Editing a nanobody against a Porcincola intestinalis protein

The starting design is a nanobody modelled with its CDR3 loop lying along a strand of the target, the Defence against restriction A C-terminal domain-containing protein from Porcincola intestinalis. Every structure and every verdict on binding here comes from prediction, not measurement.

Target sequence: MNRYYSILRPVSISTFPDRIHITRFRNYDYQTEVPEIQRAAWGYFETPDKLTEQECYRYDLVEGAKRLEEDECD

Starting nanobody: QVQLQESGGGLVQPGGSLRLSCSASGSIRSVNLMGWYRQALGKQRELVANILPNGGTKYIDSVKGRFTISRDNAKNMVYLQMNSLKPEDTAVYFCNAYIEAASRGGEYTRYWGQGTQVTVSS

Predicted structure:
């Protein structure tokens, strides 16, 4: 599972192209420092899809560390 | 636990109408984007329409002017009114929603219904 942090605005699922299959998302209450990307973000989403560098640039996303998908309850 | 349940599918003649309904049930704190997807035999599942909590909508071009998505936030329901149906609309229609379960504050997970068959044939 791939995680992408939204660095300029909260996650708005409907703004992403349909080919990006978002499985989870979270928005923080305010811009929050994220150590794994060494910058602040407004939230994140997760997808099995690998986004290109162009897609990350276009949507103001920074790729985080890979996530395991086997447990959704925590 | 959270579940989505569709209803309202069936067999209809070309030019006819159907109304699909979907209810979200379980331990739900909030519901974000809701929508309808469809999958025709031998094809990949495709978006049909989605709707934000504030009522903002998106449709694929092939259904614009014929299909209308709506939601009832108090009941956690989403609806798809399908008018002027064509044979190419024949598919299994799936309800979709991003739901914050009561046990998971802040995070939304994507849920799918089981699907309801819509068949448009003379």
């Amino acid at each position: 599972m791939n995680r992408y942090y939204s660095i300029l605005r909260p996650v708005s699922i409907s703004t992403f192209p349909d080919r990006i299959h978002i499985t989870r998302f979270r928005n923080y209450d305010y811009q929050t420092e994220v150590p794994e990307i060494q910058r602040a973000a407004w939230g994140y989403f997760e997808t099995p899809d690998k986004l290109t560098e162009q897609e990350c640039y276009r949507y103001d996303l920074v790729e985080g560390a890979k996530r395991l998908e086997e447990d959704e309850c925590d | 636990q959270v579940q989505l349940q569709e209803s309202g599918g069936g067999l209809v003649q070309p030019g006819g109408s159907l109304r699909l309904s979907c209810s979200a049930s379980g331990s739900i704190r909030s519901v974000n984007l809701m929508g309808w997807y469809r999958q025709a035999l031998g094809k990949q599942r495709e978006l049909v329409a989605n709707i934000l909590p504030n009522g903002g909508t998106k449709y694929i071009d092939s259904v614009k002017g014929r299909f209308t998505i709506s939601r009832d936030n108090a009941k956690n329901m989403v609806y798809l009114q399908m008018n002027s149906l064509k044979p190419e609309d024949t598919a299994v229609y799936f309800c979709n929603a991003y739901i914050e379960a009561a046990s998971r504050g802040g995070e939304y997970t994507r849920y799918w219904g089981q699907g309801t068959q819509v068949t448009v044939s003379s």

Numbering runs sequentially along each chain, not by an antibody scheme. In CDR3, Y108 and R110 pair backbone to backbone with target F25 and T23, while E107 and T109 rest against target R24. Binder Y98 lies against target I13, I22 and F25 and hydrogen bonds to the I22 backbone. From CDR1, N32 meets target F25 and L33 meets target I13, and framework L47 touches target D18. Each design is made from the baseline, the best design so far, and compared with it.

Design 1. Q: What does Y108E in CDR3 do? A: It gives a poorer predicted binder, and the baseline stays. Glutamate keeps the backbone pairing and contact with target F25, and binder K58 gains a hydrogen bond to the backbone of target S14. A charged side chain is probably a worse neighbour for the F25 ring than an aromatic one.

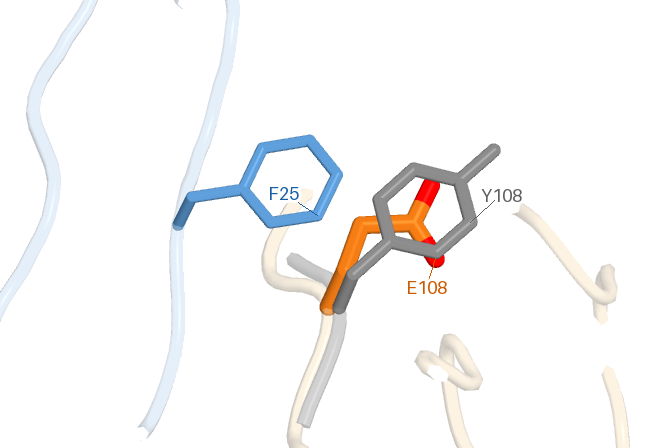
Y108E beside target F25, with the old side chain gray, the new one orange and target residues blue. Only one of the repeated predictions is pictured each time, with dashes for its possible hydrogen bonds; the description keeps to bonds found in a majority of the models.

Design 2. Q: How does E107L in CDR3 fare? A: The calculation favors it, and it becomes the baseline. Glutamate lies against target R24 and hydrogen bonds to target Y44; leucine gives up that bond and touches both R24 and R26. The hydrocarbon stems of these target arginines seem to suit a nonpolar partner.

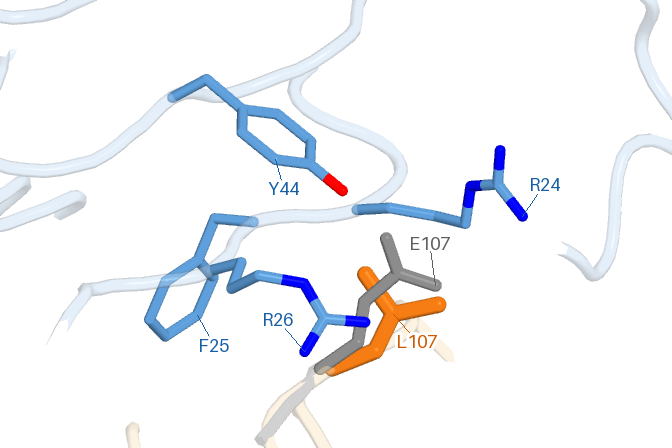
E107L with target R24, F25, R26 and Y44.

Design 3. Q: What follows from T109P with R110K, both in CDR3? A: The result is a far poorer predicted binder and is dropped. Lysine preserves arginine's backbone pairing and packing with target T23, but proline only grazes target T23 and R24, where threonine rests on R24. Proline may fit this extended stretch badly, though neither edit is tested alone.

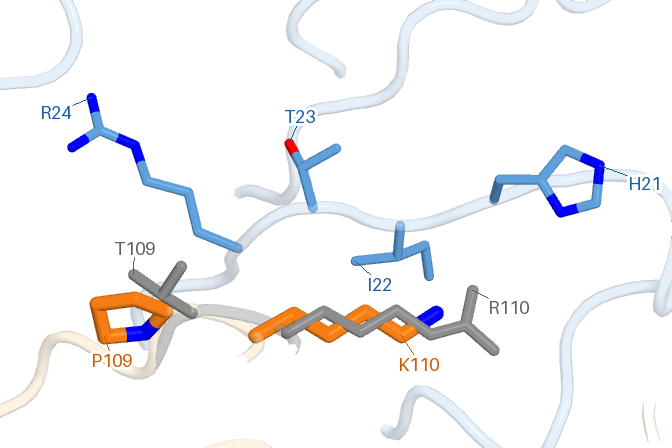
T109P and R110K with target H21, I22, T23 and R24.

Design 4. Q: What about N32D in CDR1 with K58N in CDR2? A: This is a better predicted binder, and both edits carry forward. Position 32 stays against target F25, while position 58 loses a faint contact with target S14. The binder becomes less positive, which might suit the arginine-bearing target strand, but the contacts do not explain the gain.

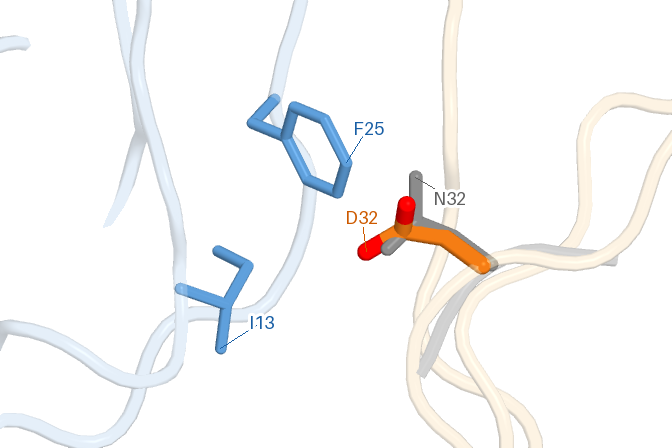
N32D with target I13 and F25.

Design 5. Q: How does G56N in CDR2 compare? A: Predicted binding is essentially unchanged, and the edit is not kept. Neither glycine nor asparagine makes lasting contact with the target, which fits a position outside the interface.

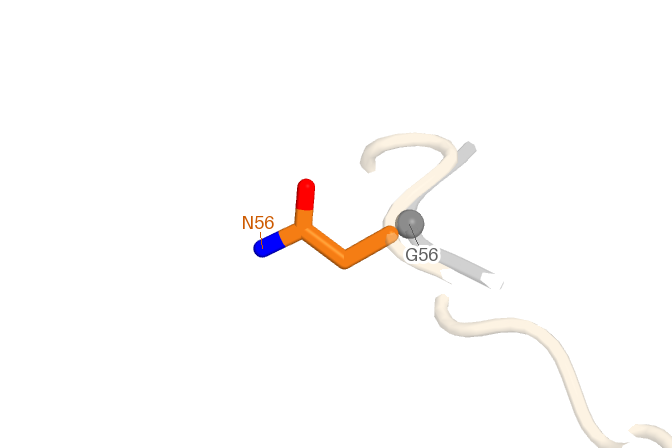
G56N, with no target residue near enough to draw.

Design 6. Q: What happens with Y98W and L107D in CDR3? A: The calculation strongly disfavors the pair, so the baseline holds. Tryptophan extends its contacts to target T23 and R24 but loses the hydrogen bond to target I22. Aspartate trades packing on target R26 for a salt bridge with R24 and a hydrogen bond to Y44. Meanwhile, binder R110 comes away from target T23, and the baseline's hydrogen bond from framework Y37 to target D18 disappears. The larger ring may crowd the strand pairing, though either edit could contribute.

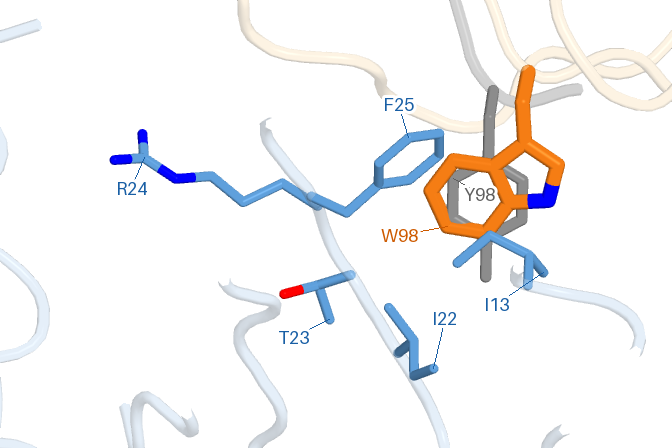
Y98W with target I13, I22, T23, R24 and F25.

Design 7. Q: Where do L52S in CDR2 and Y98N in CDR3 lead? A: They make a much poorer predicted binder, and neither is kept. Asparagine still touches target I13 and F25 but loses tyrosine's packing and hydrogen bond at target I22. Serine loses leucine's light touch on target S14. In the framework, L47 gains contact with target D18 as Y37 loses its bond there. Asparagine is plausibly too short to replace tyrosine.

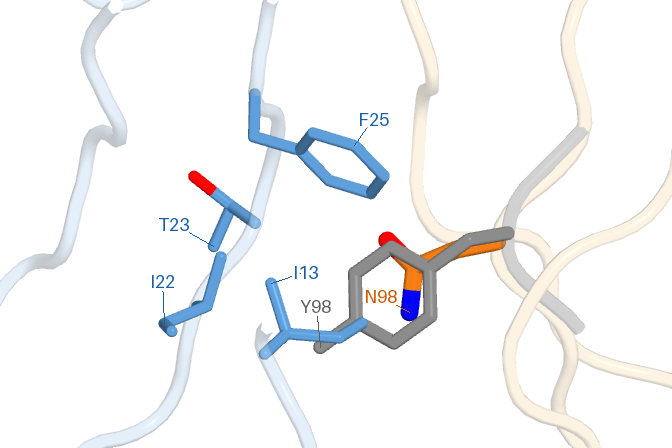
Y98N with target I13, I22, T23 and F25.

Design 8. Q: And Y98N alongside G106S, also in CDR3? A: This design is heavily disfavored by the calculation and set aside. In the baseline, G106 brushes target F25, R26 and N27, but the variant cannot be placed reliably, so its contacts are unknown. Sharing Y98N with design 7 casts suspicion on that edit without isolating it.

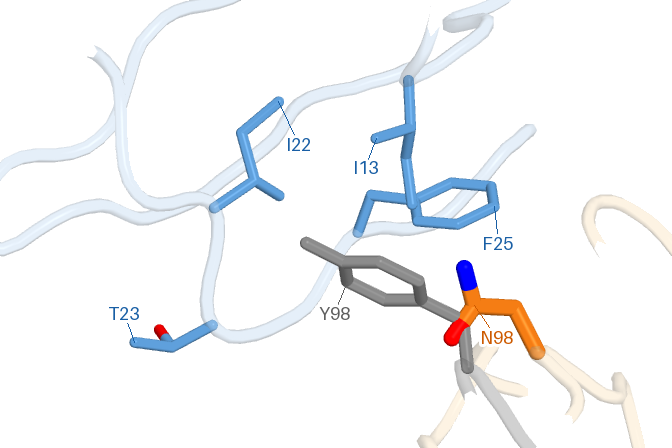
Y98N shown near target I13, I22, T23 and F25.

Design 9. Q: What comes of L33R in CDR1 with Y108R in CDR3? A: A far poorer predicted binder results, leaving the baseline in place. The arginines keep the old contacts with target I13 and F25, respectively. Elsewhere, binder D32 leaves target F25, and binder Y37 and G105 lose hydrogen bonds to target D18 and R26. Long, positive side chains probably sit badly on this nonpolar patch.

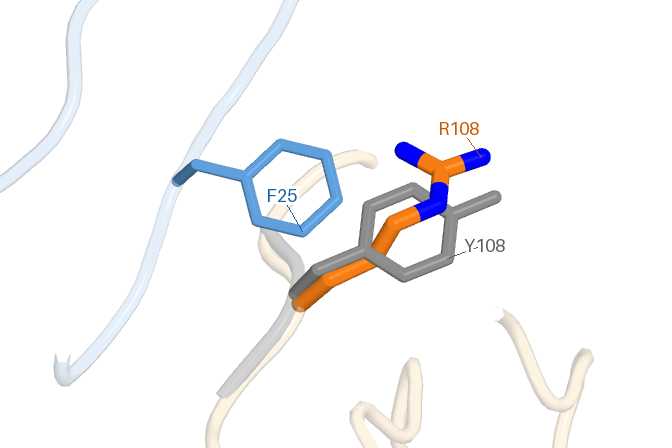
Y108R beside target F25.

Design 10. Q: How do D32E in CDR1 and Y108P in CDR3 fare? A: They are strongly disfavored by the calculation and discarded. Both original residues touch target F25, and the variant has no dependable modelled placement. Proline lacks both an aromatic ring and a backbone NH, so it may disrupt the pairing with F25, although D32E cannot be cleared.

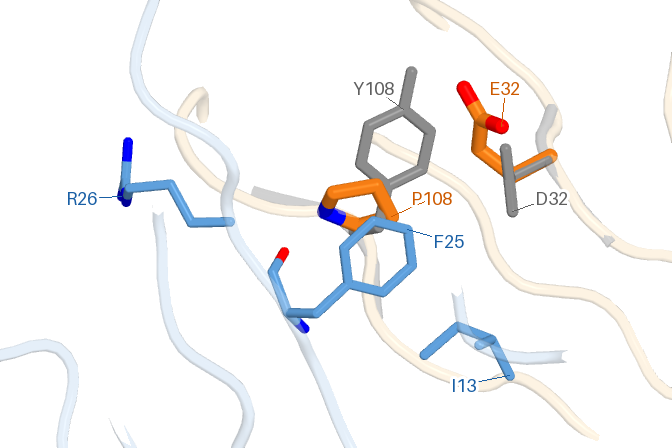
Y108P and D32E laid onto the earlier design's pose, with target I13, F25 and R26.

Design 11. Q: What is the effect of G105R with G106R in CDR3? A: The calculation finds little difference, and the glycines stay. Binder R106 forms a salt bridge with target D29, where glycine only skims the surface, but position 105 loses its backbone hydrogen bond to target R26. The gain and loss may cancel.

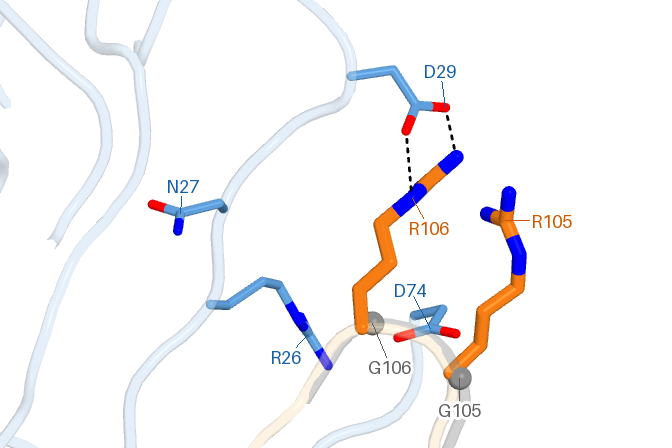
G105R and G106R with target R26, N27, D29 and D74.

Design 12. Q: What do Y98R and Y108W in CDR3 produce? A: The design is a much poorer predicted binder and goes no further. Both tyrosines lie against target F25, with Y98 also reaching target I13 and I22. The new arrangement is too uncertain to read, so trouble from added charge or bulk on this patch is only an inference.

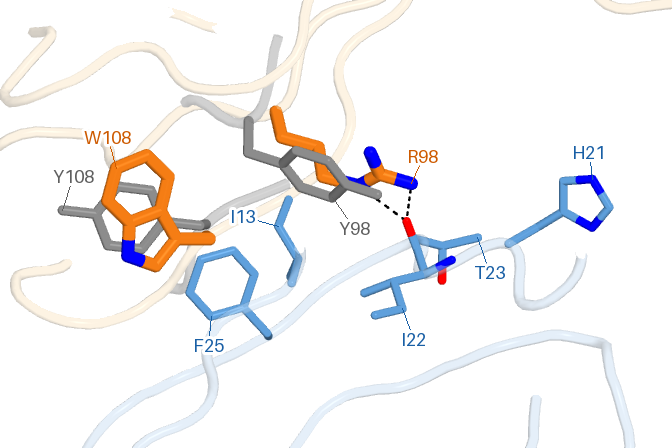
Y98R and Y108W with target I13, H21, I22, T23 and F25.

Design 13. Q: How does R29S in CDR1 with L52D in CDR2 turn out? A: Favored by the calculation, it becomes the baseline. Position 29 has no stable target contact before or after, and position 52 loses its marginal one with target S14. Binder L33 gains packing on S14, while binder G105 loses its bond to target R26. These shifts offer no clear explanation, though the binder again becomes less positive.

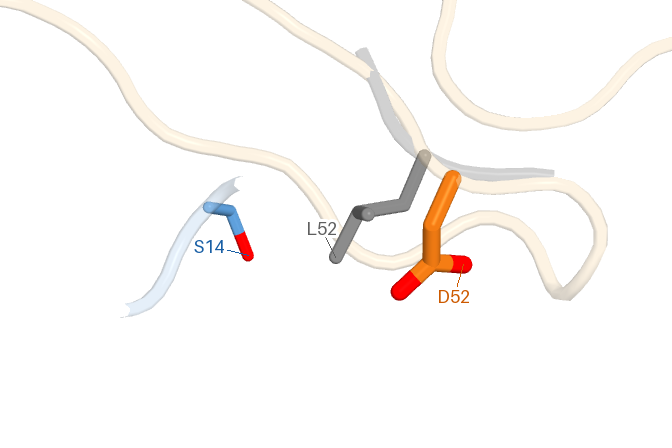
L52D near target S14.

Design 14. Q: What about R104S with Y108F in CDR3? A: Together they make a better predicted binder, and both carry forward. Phenylalanine keeps the backbone pairing and packing with target F25, so tyrosine's hydroxyl appears dispensable. In the baseline, binder R104 has a backbone hydrogen bond to target R26, which serine only grazes. Removing a positive charge near the target's arginines may outweigh that loss, but the edits' effects cannot be separated.

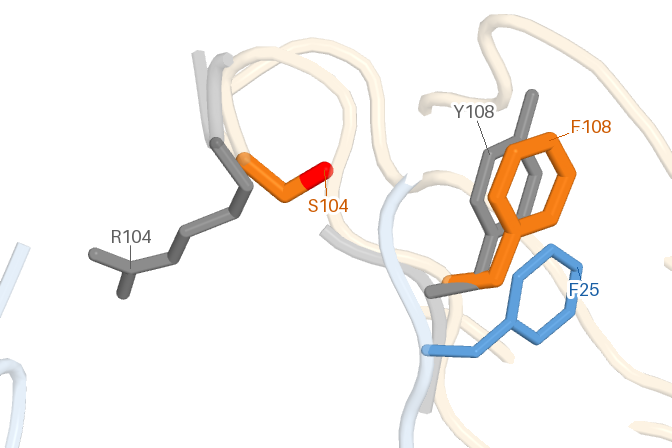
Y108F and R104S with target F25.

Design 15. Q: What follows from Y98V with L107T in CDR3? A: The calculation disfavors them by a wide margin, and the baseline stands. Valine touches target I13 and F25 but loses the packing and hydrogen bond at I22; threonine keeps target R24 but loses R26. Binder D32, L47 and G105 gain contacts with target I13, D18 and R26, respectively, which apparently cannot make up for the shorter side chains.

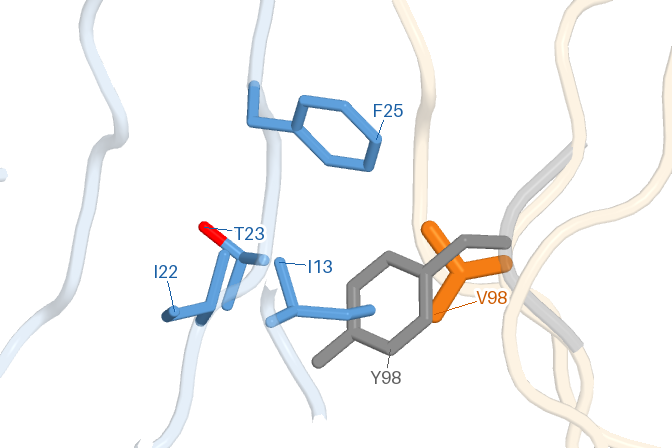
Y98V with target I13, I22, T23 and F25.

Design 16. Q: How do D32S in CDR1 and R110W in CDR3 compare with the baseline? A: They yield a far poorer predicted binder and are not adopted. In the baseline, D32 rests on target F25 and R110 pairs with target T23. No trustworthy pose emerges for the variant. A bulky ring might disturb the strand pairing, but D32S may also matter.

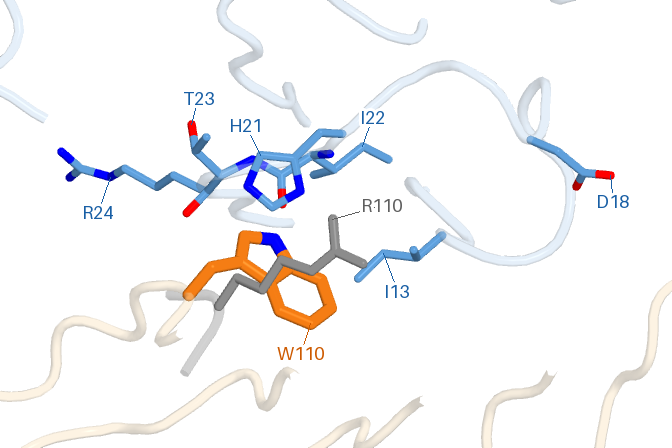
R110W with target I13, D18, H21, I22, T23 and R24.

The best overall is design 14, a far better predicted binder than the start, with a confidently modelled interface. It carries R29S, N32D, L52D, K58N, R104S, E107L and Y108F.

Final sequence: QVQLQESGGGLVQPGGSLRLSCSASGSISSVDLMGWYRQALGKQRELVANIDPNGGTNYIDSVKGRFTISRDNAKNMVYLQMNSLKPEDTAVYFCNAYIEAASSGGLFTRYWGQGTQVTVSS

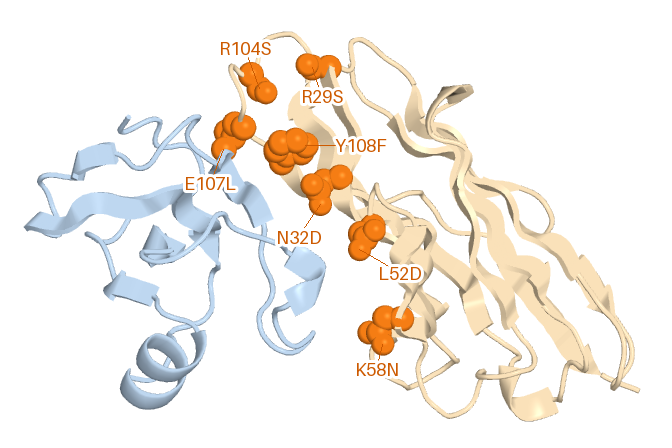
The final complex, with the target pale blue, the binder pale orange and side chains that differ from the start as orange spheres.

The predictions favor a binder whose CDR3 pairs with the target strand, binder 108 to target F25 and binder 110 to target T23. They prefer phenylalanine or tyrosine at 108 and leucine at 107, against target R24 and R26, with binder T109 and R110 retained. Tyrosine appears to suit position 98 because it spans target I13, I22 and F25 while bonding to the I22 backbone. Every design replacing it fares far worse, though each also carries another edit. Around this core, binder D32 and L33 cover target F25 and I13, and binder Y37 bonds to target D18.

The predictions also tend to favor less positive charge around the interface, although design 11 adds arginines at little cost. On evidence mostly from paired edits, they argue against charged side chains at binder 33 or 108, proline at 108 or 109, tryptophan at 110, and shorter or bulkier substitutes for tyrosine at 98.